# Fitting a minibinder to a Bacillota cupin

The binder covers a broad surface of a cupin domain-containing protein from Bacillota: an exposed β-strand edge, the loops around it, and part of a helix near the C-terminus. It is a 69-residue minibinder with a short strand, a loop and two helices. The structures and binding effects described here all come from computation, and none has been measured.

Target sequence: MSSELFVKLKEVEGLYHRPDWYRPLAYGENIYMDTTYLLPGVELVMGSQKYLEGTERLERVIYTMTGTIEVTHANQTVVVNPHTAFIVPLEPTSPFVVKNNGPEVASYIVCYSPPPHPELNIQRREEMIARYRQNNRPVKSAEEMEQLIANPEEI

Starting binder: MVYVYVDIDPRFYFDPEMDKLKDAFIDLMEELKRRLSPEEYAEVRDEAYAEFYRLYRRLAREVERRRRQ

Folding the sequences together gives this model.
């Protein structure tokens, strides 16, 4: 259950989950939403659920906002410019490999259904931030996130 | 500069033992990516992720069992 009905993106803290940063936005009963930020060179592999066998069987819908990403699925690569939607289904036939080959931070909205955090008993953004701090995970203020987005560091 | 992401079981999102295993797998995959051609890496990647998740699930169950004792 969400504790906030309206969330302004640029006021949200960033949380680090190697290798990307994200800003949690909405904690619904059936849908979770965040924004994800891929620094230059970052590659993600999504949708290997057929090998997970149930504990993380969830659908993801992605809507791109900034930057350009390359999405590879079934040995085909598509260049995805901003304002494009795609689905990583529950049981994809092959993984989705998402890569930021560009010089800027690429970002997208991601929605998960069902929410991925039921076992964490986290129902609000503030609770996730507290858990990050308790576990010595990196957290950036909203302003620090805007600085990162504008001036990504090469790693 | 290559970063590899791994979906994990949310129950162990903050578990330090499972976190170490995830980081070790990511380190391995990044090293393989540096050493193999793109075609070879793509083949190894799919197989390695499948095996990692199989082992991850087994280890996650064992960690849960020990914590319940």
């Amino acid at each position: 259950m969400s504790s906030e009905l309206f969330v302004k993106l640029k006021e949200v803290e960033g949380l680090y989950h190697r290798p990307d940063w994200y800003r949690p936005l909405a904690y619904g009963e059936n849908i979770y939403m965040d924004t994800t930020y891929l620094l230059p060179g970052v590659e993600l592999v999504m949708g290997s659920q057929k090998y997970l066998e149930g504990t993380e069987r969830l659908e993801r819908v992605i809507y791109t906002m900034t930057g350009t990403i390359e999405v590879t699925h079934a040995n085909q690569t598509v260049v995805v410019n901003p304002h494009t939607a795609f689905i990583v289904p529950l049981e994809p036939t092959s993984p989705f490999v998402v890569k930021n080959n560009g010089p800027e931070v690429a970002s997208y909205i991601v929605c998960y259904s069902p929410p991925p955090h039921p076992e964490l008993n986290i129902q609000r953004r503030e609770e996730m931030i507290a858990r990050y701090r308790q576990n010595n995970r990196p957290v950036k203020s909203a302003e620090e996130m805007e600085q990162l987005i504008a001036n990504p560091e090469e790693i | 500069m290559v970063y590899v992401y791994v979906d994990i079981d949310p129950r162990f999102y903050f578990d330090p033992e499972m976190d170490k295993l995830k980081d070790a797998f990511i380190d391995l995959m990044e090293e393989l990516k540096r050493r193999l051609s793109p075609e070879e890496y793509a083949e190894v990647r799919d197989e390695a992720y499948a095996e990692f998740y199989r082992l991850y699930r087994r280890l996650a169950r064992e960690v849960e069992r020990r914590r319940r004792q």

Each trial makes one or more substitutions in the baseline, the best design so far, and is compared with it.

## 1. Y to G at position 5

Changing Y to G at position 5, in the binder's strand, is predicted to improve binding. The tyrosine lies against target H17, P19 and L44 while its backbone hydrogen-bonds to E43. Glycine gives up the ring contacts, keeps that bond and adds backbone pairing with target V45. Removing the bulk probably lets the two strands settle closer together. The baseline takes on G5.

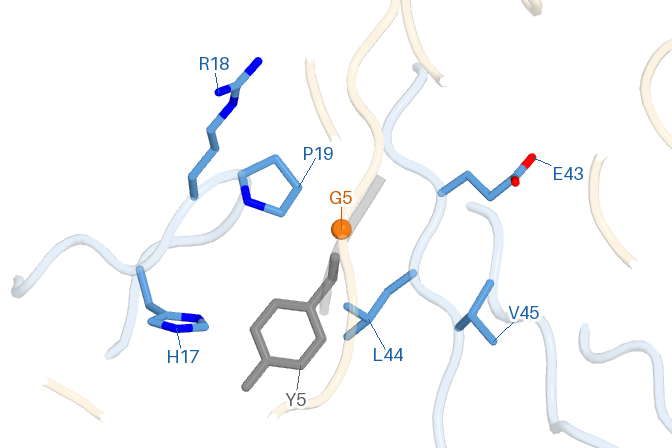
Y to G at position 5 near target H17, R18, P19, E43, L44 and V45, with the old side chain gray, the new one orange and target residues blue. Here and below, any dashes link polar atoms that lie close in one sampled model; the description keeps to bonds found in a majority of the models.

## 2. R to T at position 61

With R to T at position 61, predicted binding is essentially unchanged. The arginine, on the second helix, forms a salt bridge with target E53, whereas threonine makes no lasting contact. That ion pair seems to be worth little, as is common for exposed ones. The baseline keeps R61.

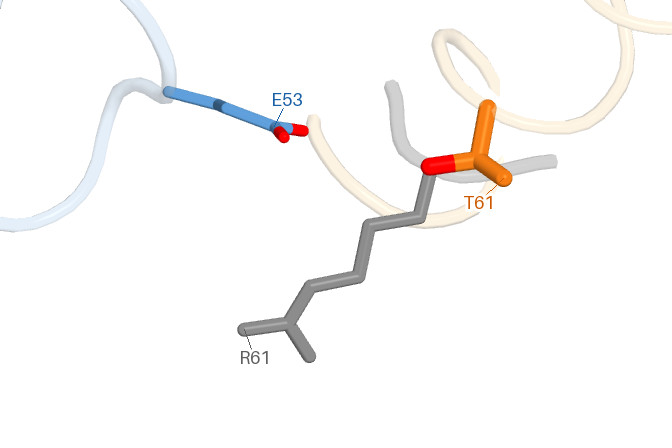
R to T at position 61, with target E53.

## 3. R to Y at position 57

The substitution of R to Y at position 57 comes out ahead in the prediction. Both residues reach from the second helix to target Y51 and L52, although only arginine hydrogen-bonds to the Y51 backbone. A rigid aromatic ring may suit this hydrophobic patch better than a flexible, charged chain. Elsewhere, binder D7 gains backbone pairing with target G47, and binder R11 bonds to the backbone of target E56. Y57 is carried forward.

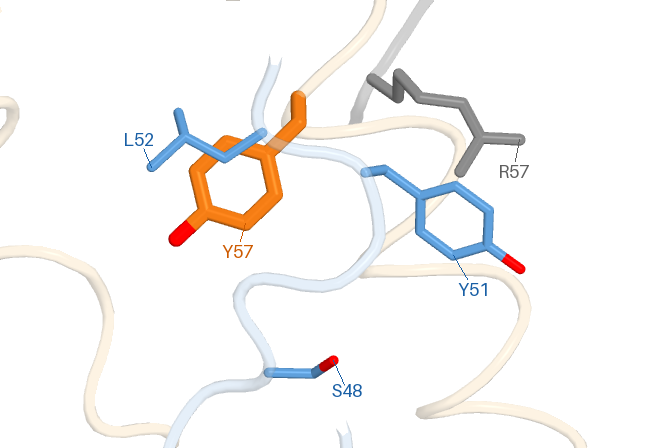
R to Y at position 57, with target S48, Y51 and L52.

## 4. D to S at position 9

D to S at position 9 leaves predicted binding about level. This loop aspartate only grazes target L52 and L58, and serine only grazes P116. The binder adopts a different pose, so the comparison says little about local chemistry. The baseline stands.

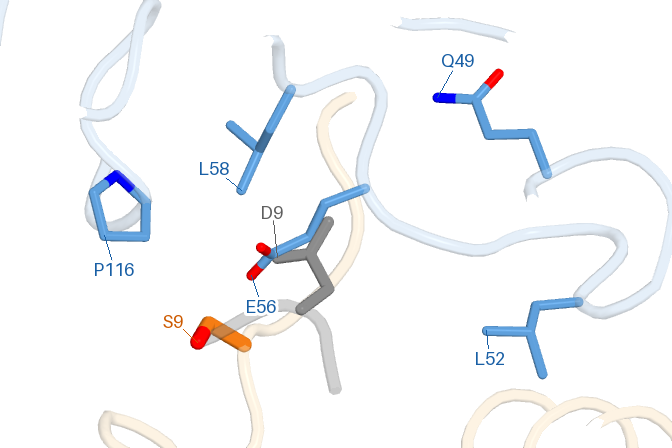
D to S at position 9, with target Q49, L52, E56, L58 and P116.

## 5. D to L at position 9

For D to L at position 9, the prediction again shows no real change. Leucine might seem a natural partner for target L52 and L58, but it finds no stable contact, and the pose again differs from the baseline's. Neither a small polar nor a larger hydrophobic replacement offers an advantage, and D9 stays.

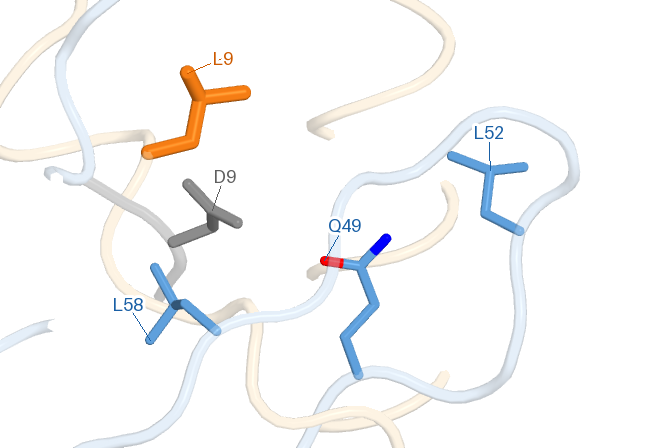
D to L at position 9, with target Q49, L52 and L58.

## 6. R to A at position 11, D to S at position 19

Together, R to A at position 11 and D to S at position 19 are predicted to impair binding. The loop arginine bonds to the backbone of target E56 and rests on L58, and alanine does neither. On the first helix, serine lacks the aspartate's salt bridge to target R137. The pose shifts, and binder D7 loses its pairing with target G47. The cost cannot be divided between the substitutions, and both are dropped.

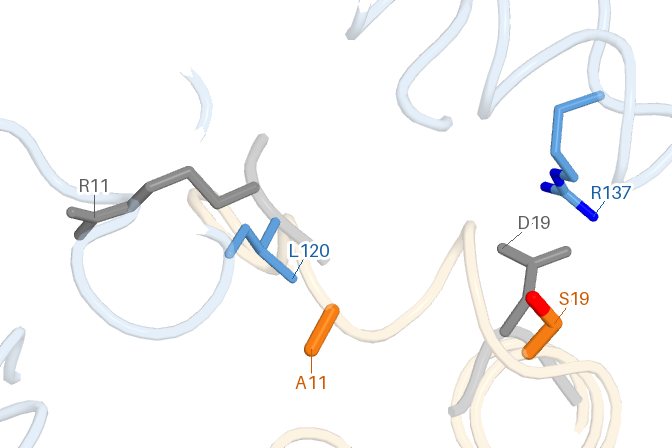
R to A at position 11 and D to S at position 19, with target L120 and R137 and the old binder overlaid on the new pose.

## 7. Y to E at position 13, Y to F at position 49

With Y to E at position 13 and Y to F at position 49, predicted binding is much stronger. In the loop, the tyrosine contacts target H17 and Y22, and its backbone bonds to R137. Glutamate instead lies against target Y132 and hydrogen-bonds to it. On the second helix, phenylalanine keeps the tyrosine's contact with target V45, a nonpolar partner with no need for a hydroxyl.

The binder's strand also engages more fully: V6 meets target V45, and D7 bonds to target R60 and Y112. Better seating of the strand could explain the gain, though neither substitution can be credited alone. Both enter the baseline.

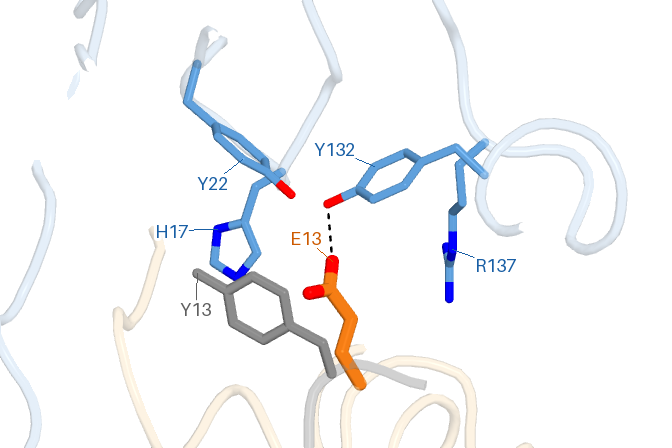
Y to E at position 13, with target H17, Y22, Y132 and R137.

## 8. V to R at position 2

V to R at position 2 makes little difference to predicted binding. The valine has no consistent partner, while arginine reaches target R18 and P19, bringing two positive charges together. Binder I26 and E30 lose their hold on R18, which may cancel the benefit of new contacts near the binder's N-terminus. V2 remains.

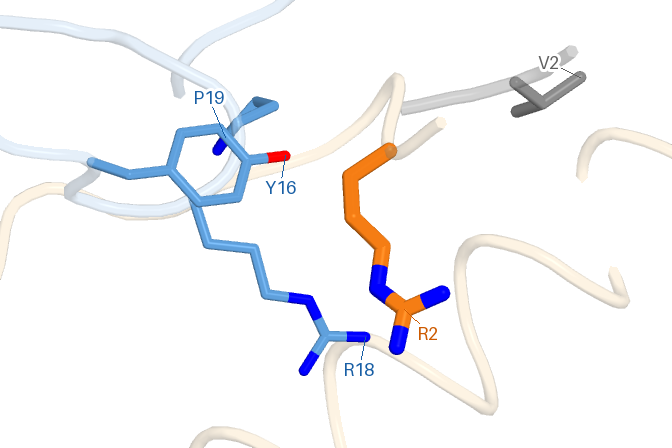
V to R at position 2, with target Y16, R18 and P19 and the old binder overlaid on the new pose.

## 9. Y to R at position 3, Y to M at position 53

Predicted binding is weaker with Y to R at position 3 and Y to M at position 53. Just before the binder's strand, arginine preserves the backbone bond to target E43 and trades contact with I155 for P19 and V42. On the second helix, the tyrosine covers target G47, S48 and Y51, but methionine merely brushes S48. Losing that flat ring is a plausible cause, although the pair leaves this unproven. Neither is kept.

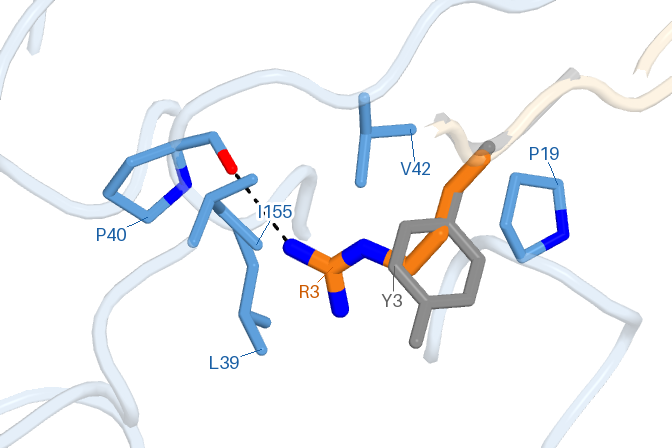
Y to R at position 3, with target P19, L39, P40, V42 and I155.

## 10. I to A at position 26

I to A at position 26 comes out behind in the prediction. The isoleucine, on the first helix, lies against target R18, which alanine hardly reaches. An arginine has a long nonpolar stem, and covering it probably complements the salt bridges at its tip. Binder D7 also loses its backbone bonds to target G47 and R60. The baseline retains I26.

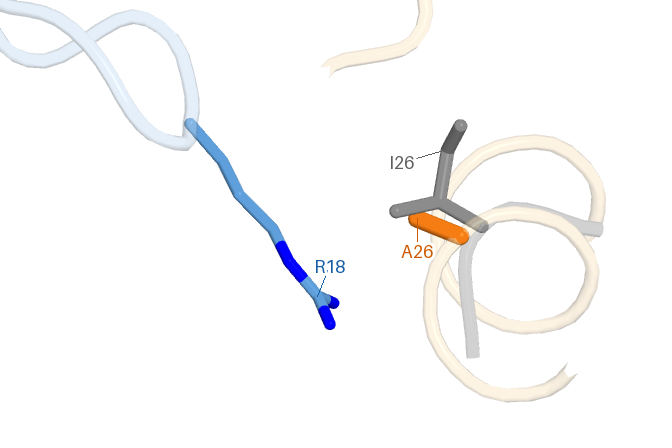
I to A at position 26, with target R18.

## 11. R to E at position 11, E to K at position 64

The charge reversals R to E at position 11 and E to K at position 64 are predicted to impair binding severely. Glutamate cannot donate the arginine's hydrogen bond to the backbone of target E56, and it makes no other steady contact. Lysine gives the previously unengaged position 64 a salt bridge with target E119, but binder D7 and P10 lose contacts. Position 11 is the likelier culprit, though it is not isolated here. Both are discarded.

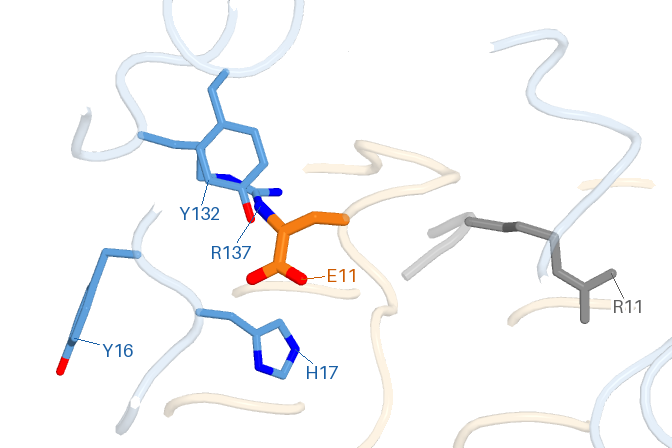
R to E at position 11, with target Y16, H17, Y132 and R137 and the old binder overlaid on the new pose.

## 12. Y to F at position 3, Y to A at position 41

Combining Y to F at position 3 with Y to A at position 41 makes predicted binding much weaker. Both tyrosines engage target E43, Y3 through its backbone and Y41, from the second helix, through packing and a hydrogen bond. Neither replacement maintains a target contact, and the pose shifts. Losing a hydroxyl does not readily explain a lost backbone bond, so position 3 may simply be displaced with the rest of the binder. The baseline is unchanged.

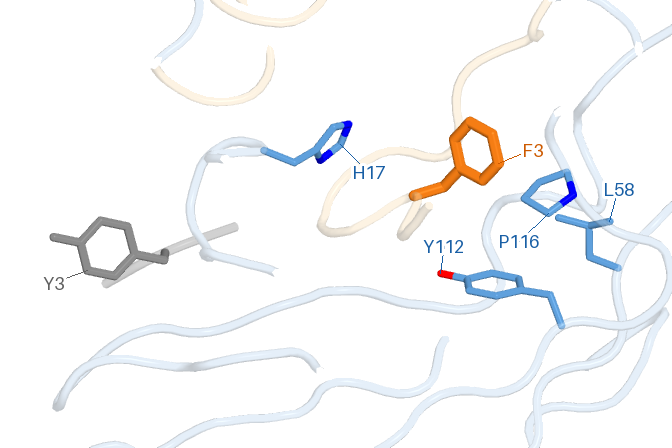
Y to F at position 3, with target H17, L58, Y112 and P116 and the old binder overlaid on the new pose.

## 13. D to Q at position 19, D to N at position 23

D to Q at position 19 and D to N at position 23 give stronger predicted binding. These first-helix aspartates form salt bridges with target R137 and R18, respectively. Glutamine scarcely reaches R137, while asparagine holds R18 by a hydrogen bond. The contacts do not explain the gain, though thinning out negative charge on an acidic helix might help. Both substitutions are carried forward.

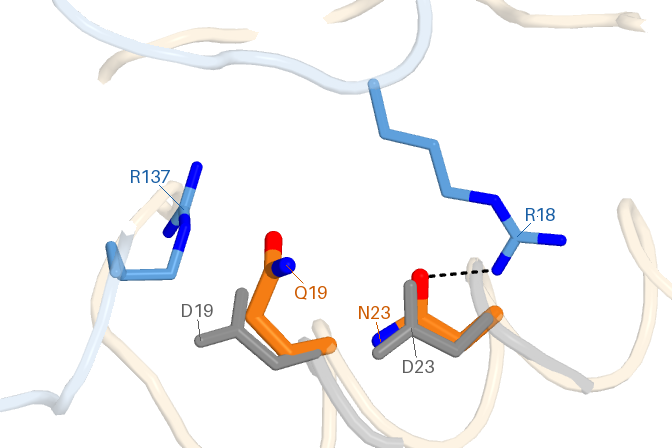
D to Q at position 19 and D to N at position 23, with target R18 and R137.

## 14. D to V at position 46, Y to W at position 53

The design with D to V at position 46 and Y to W at position 53 comes out far behind in the prediction. Valine loses the aspartate's contact with target P95. Tryptophan still covers target G47 and Y51 but exchanges S48 for L52, and binder D7 no longer pairs with G47. The larger ring may crowd the strand, although the valine could also be responsible. Neither is adopted.

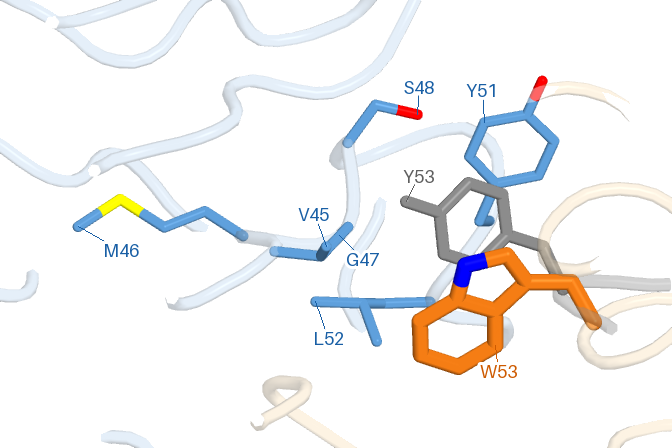
Y to W at position 53, with target V45, M46, G47, S48, Y51 and L52.

## 15. R to H at position 11

With R to H at position 11, predicted binding is much weaker. Arginine lies along target L58 and P116 and bonds to the E56 backbone. The shorter histidine bonds to target Y51 and E119 instead, while binder D7 loses its bonds to R60 and Y112. Arginine's reach appears to hold the loop in place, which also fits the alanine and glutamate results. R11 stays.

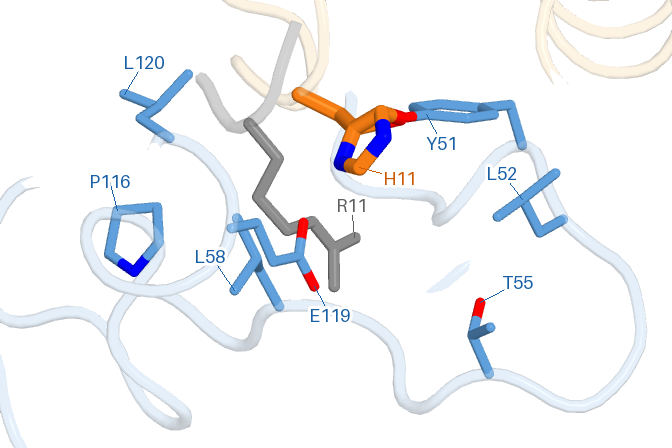
R to H at position 11, with target Y51, L52, T55, L58, P116, E119 and L120.

## 16. F to E at position 14

A large drop in predicted binding follows F to E at position 14. The phenylalanine projects from the binder's loop onto target M128, R131, Y132 and N135, all on a helix. Glutamate replaces this with a salt bridge to R131, apparently a poor exchange for burying an aromatic ring. Contacts along the binder's strand are lost too. The baseline keeps F14.

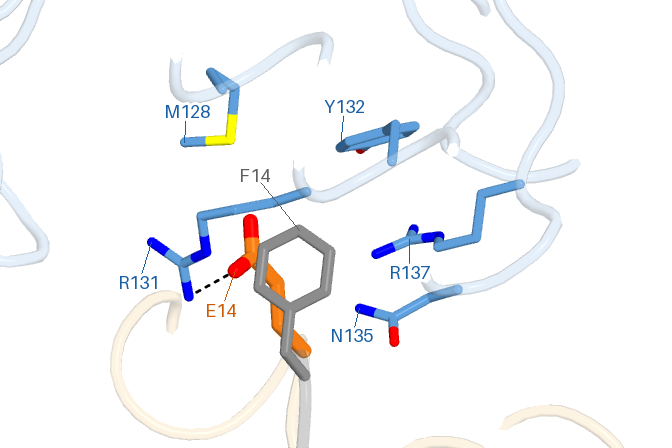
F to E at position 14, with target M128, R131, Y132, N135 and R137.

## 17. V to W at position 6, I to S at position 8

Making V to W at position 6 and I to S at position 8 is predicted to impair binding greatly. The valine sits against target V45, whereas tryptophan skims several residues without settling on any. Serine replaces the isoleucine's glancing contacts with a hydrogen bond to target H17. Between them, binder D7 loses its backbone pairing with target G47 and its bonds to R60 and Y112. Either substitution could distort this stretch, and neither is kept.

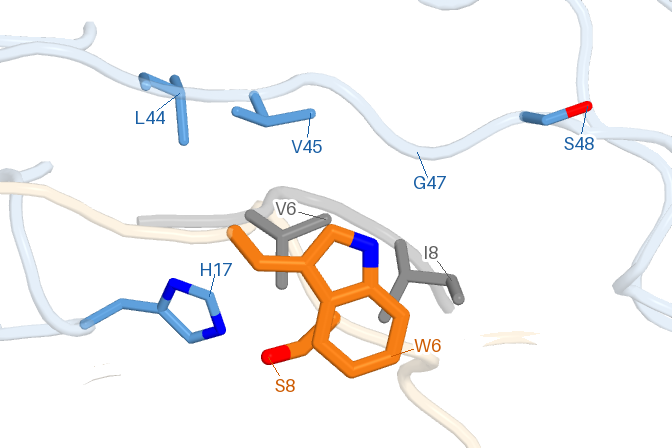
V to W at position 6 and I to S at position 8, with target H17, L44, V45, G47 and S48.

## The resulting design

The best design is the baseline from trial 13, carrying G5, E13, Q19, N23, F49 and Y57. Its predicted binding is much stronger than the starting binder's, and its interface is modelled with confidence.

Final binder: MVYVGVDIDPRFEFDPEMQKLKNAFIDLMEELKRRLSPEEYAEVRDEAFAEFYRLYYRLAREVERRRRQ

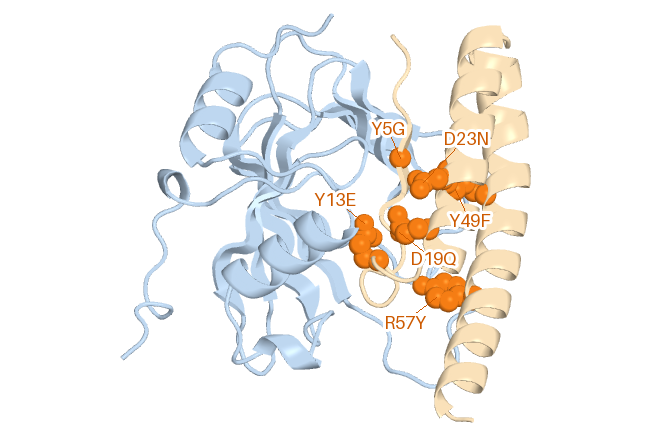
The final complex, with the target pale blue, the binder pale orange and side chains that differ from the start as orange spheres.

## What this target wants

The predictions favor a binder strand paired closely with target E43, V45 and G47. Glycine suits binder position 5, with V6 against target V45 and D7 bonded to target R60 and Y112. The weaker designs all lose some of D7's bonds.

In the binder's loop, the predictions favor a long arginine at 11, reaching the backbone of target E56, and an aromatic ring at 14, against the target's helix. E13, introduced together with F49, forms a salt bridge with target R137 in the final model.

On the first helix, hydrophobic I26 covers target R18 amid polar partners, and neutral amides at 19 and 23 are favored as a pair. The second helix presents aromatic rings: F49 to target V45, and Y53 and Y57 to the loop around target Y51. Tyrosines at 3, 41 and 53 seem worth keeping, though their replacements come only in pairs. Positions 2, 9 and 61 tolerate the changes tried.

The predictions argue against bulk at position 5, shortening the side chains at 11 or 26, and trading the ring at 14 for a charge. A new hydrogen bond or salt bridge is a poor bargain here if it comes with a loosened strand.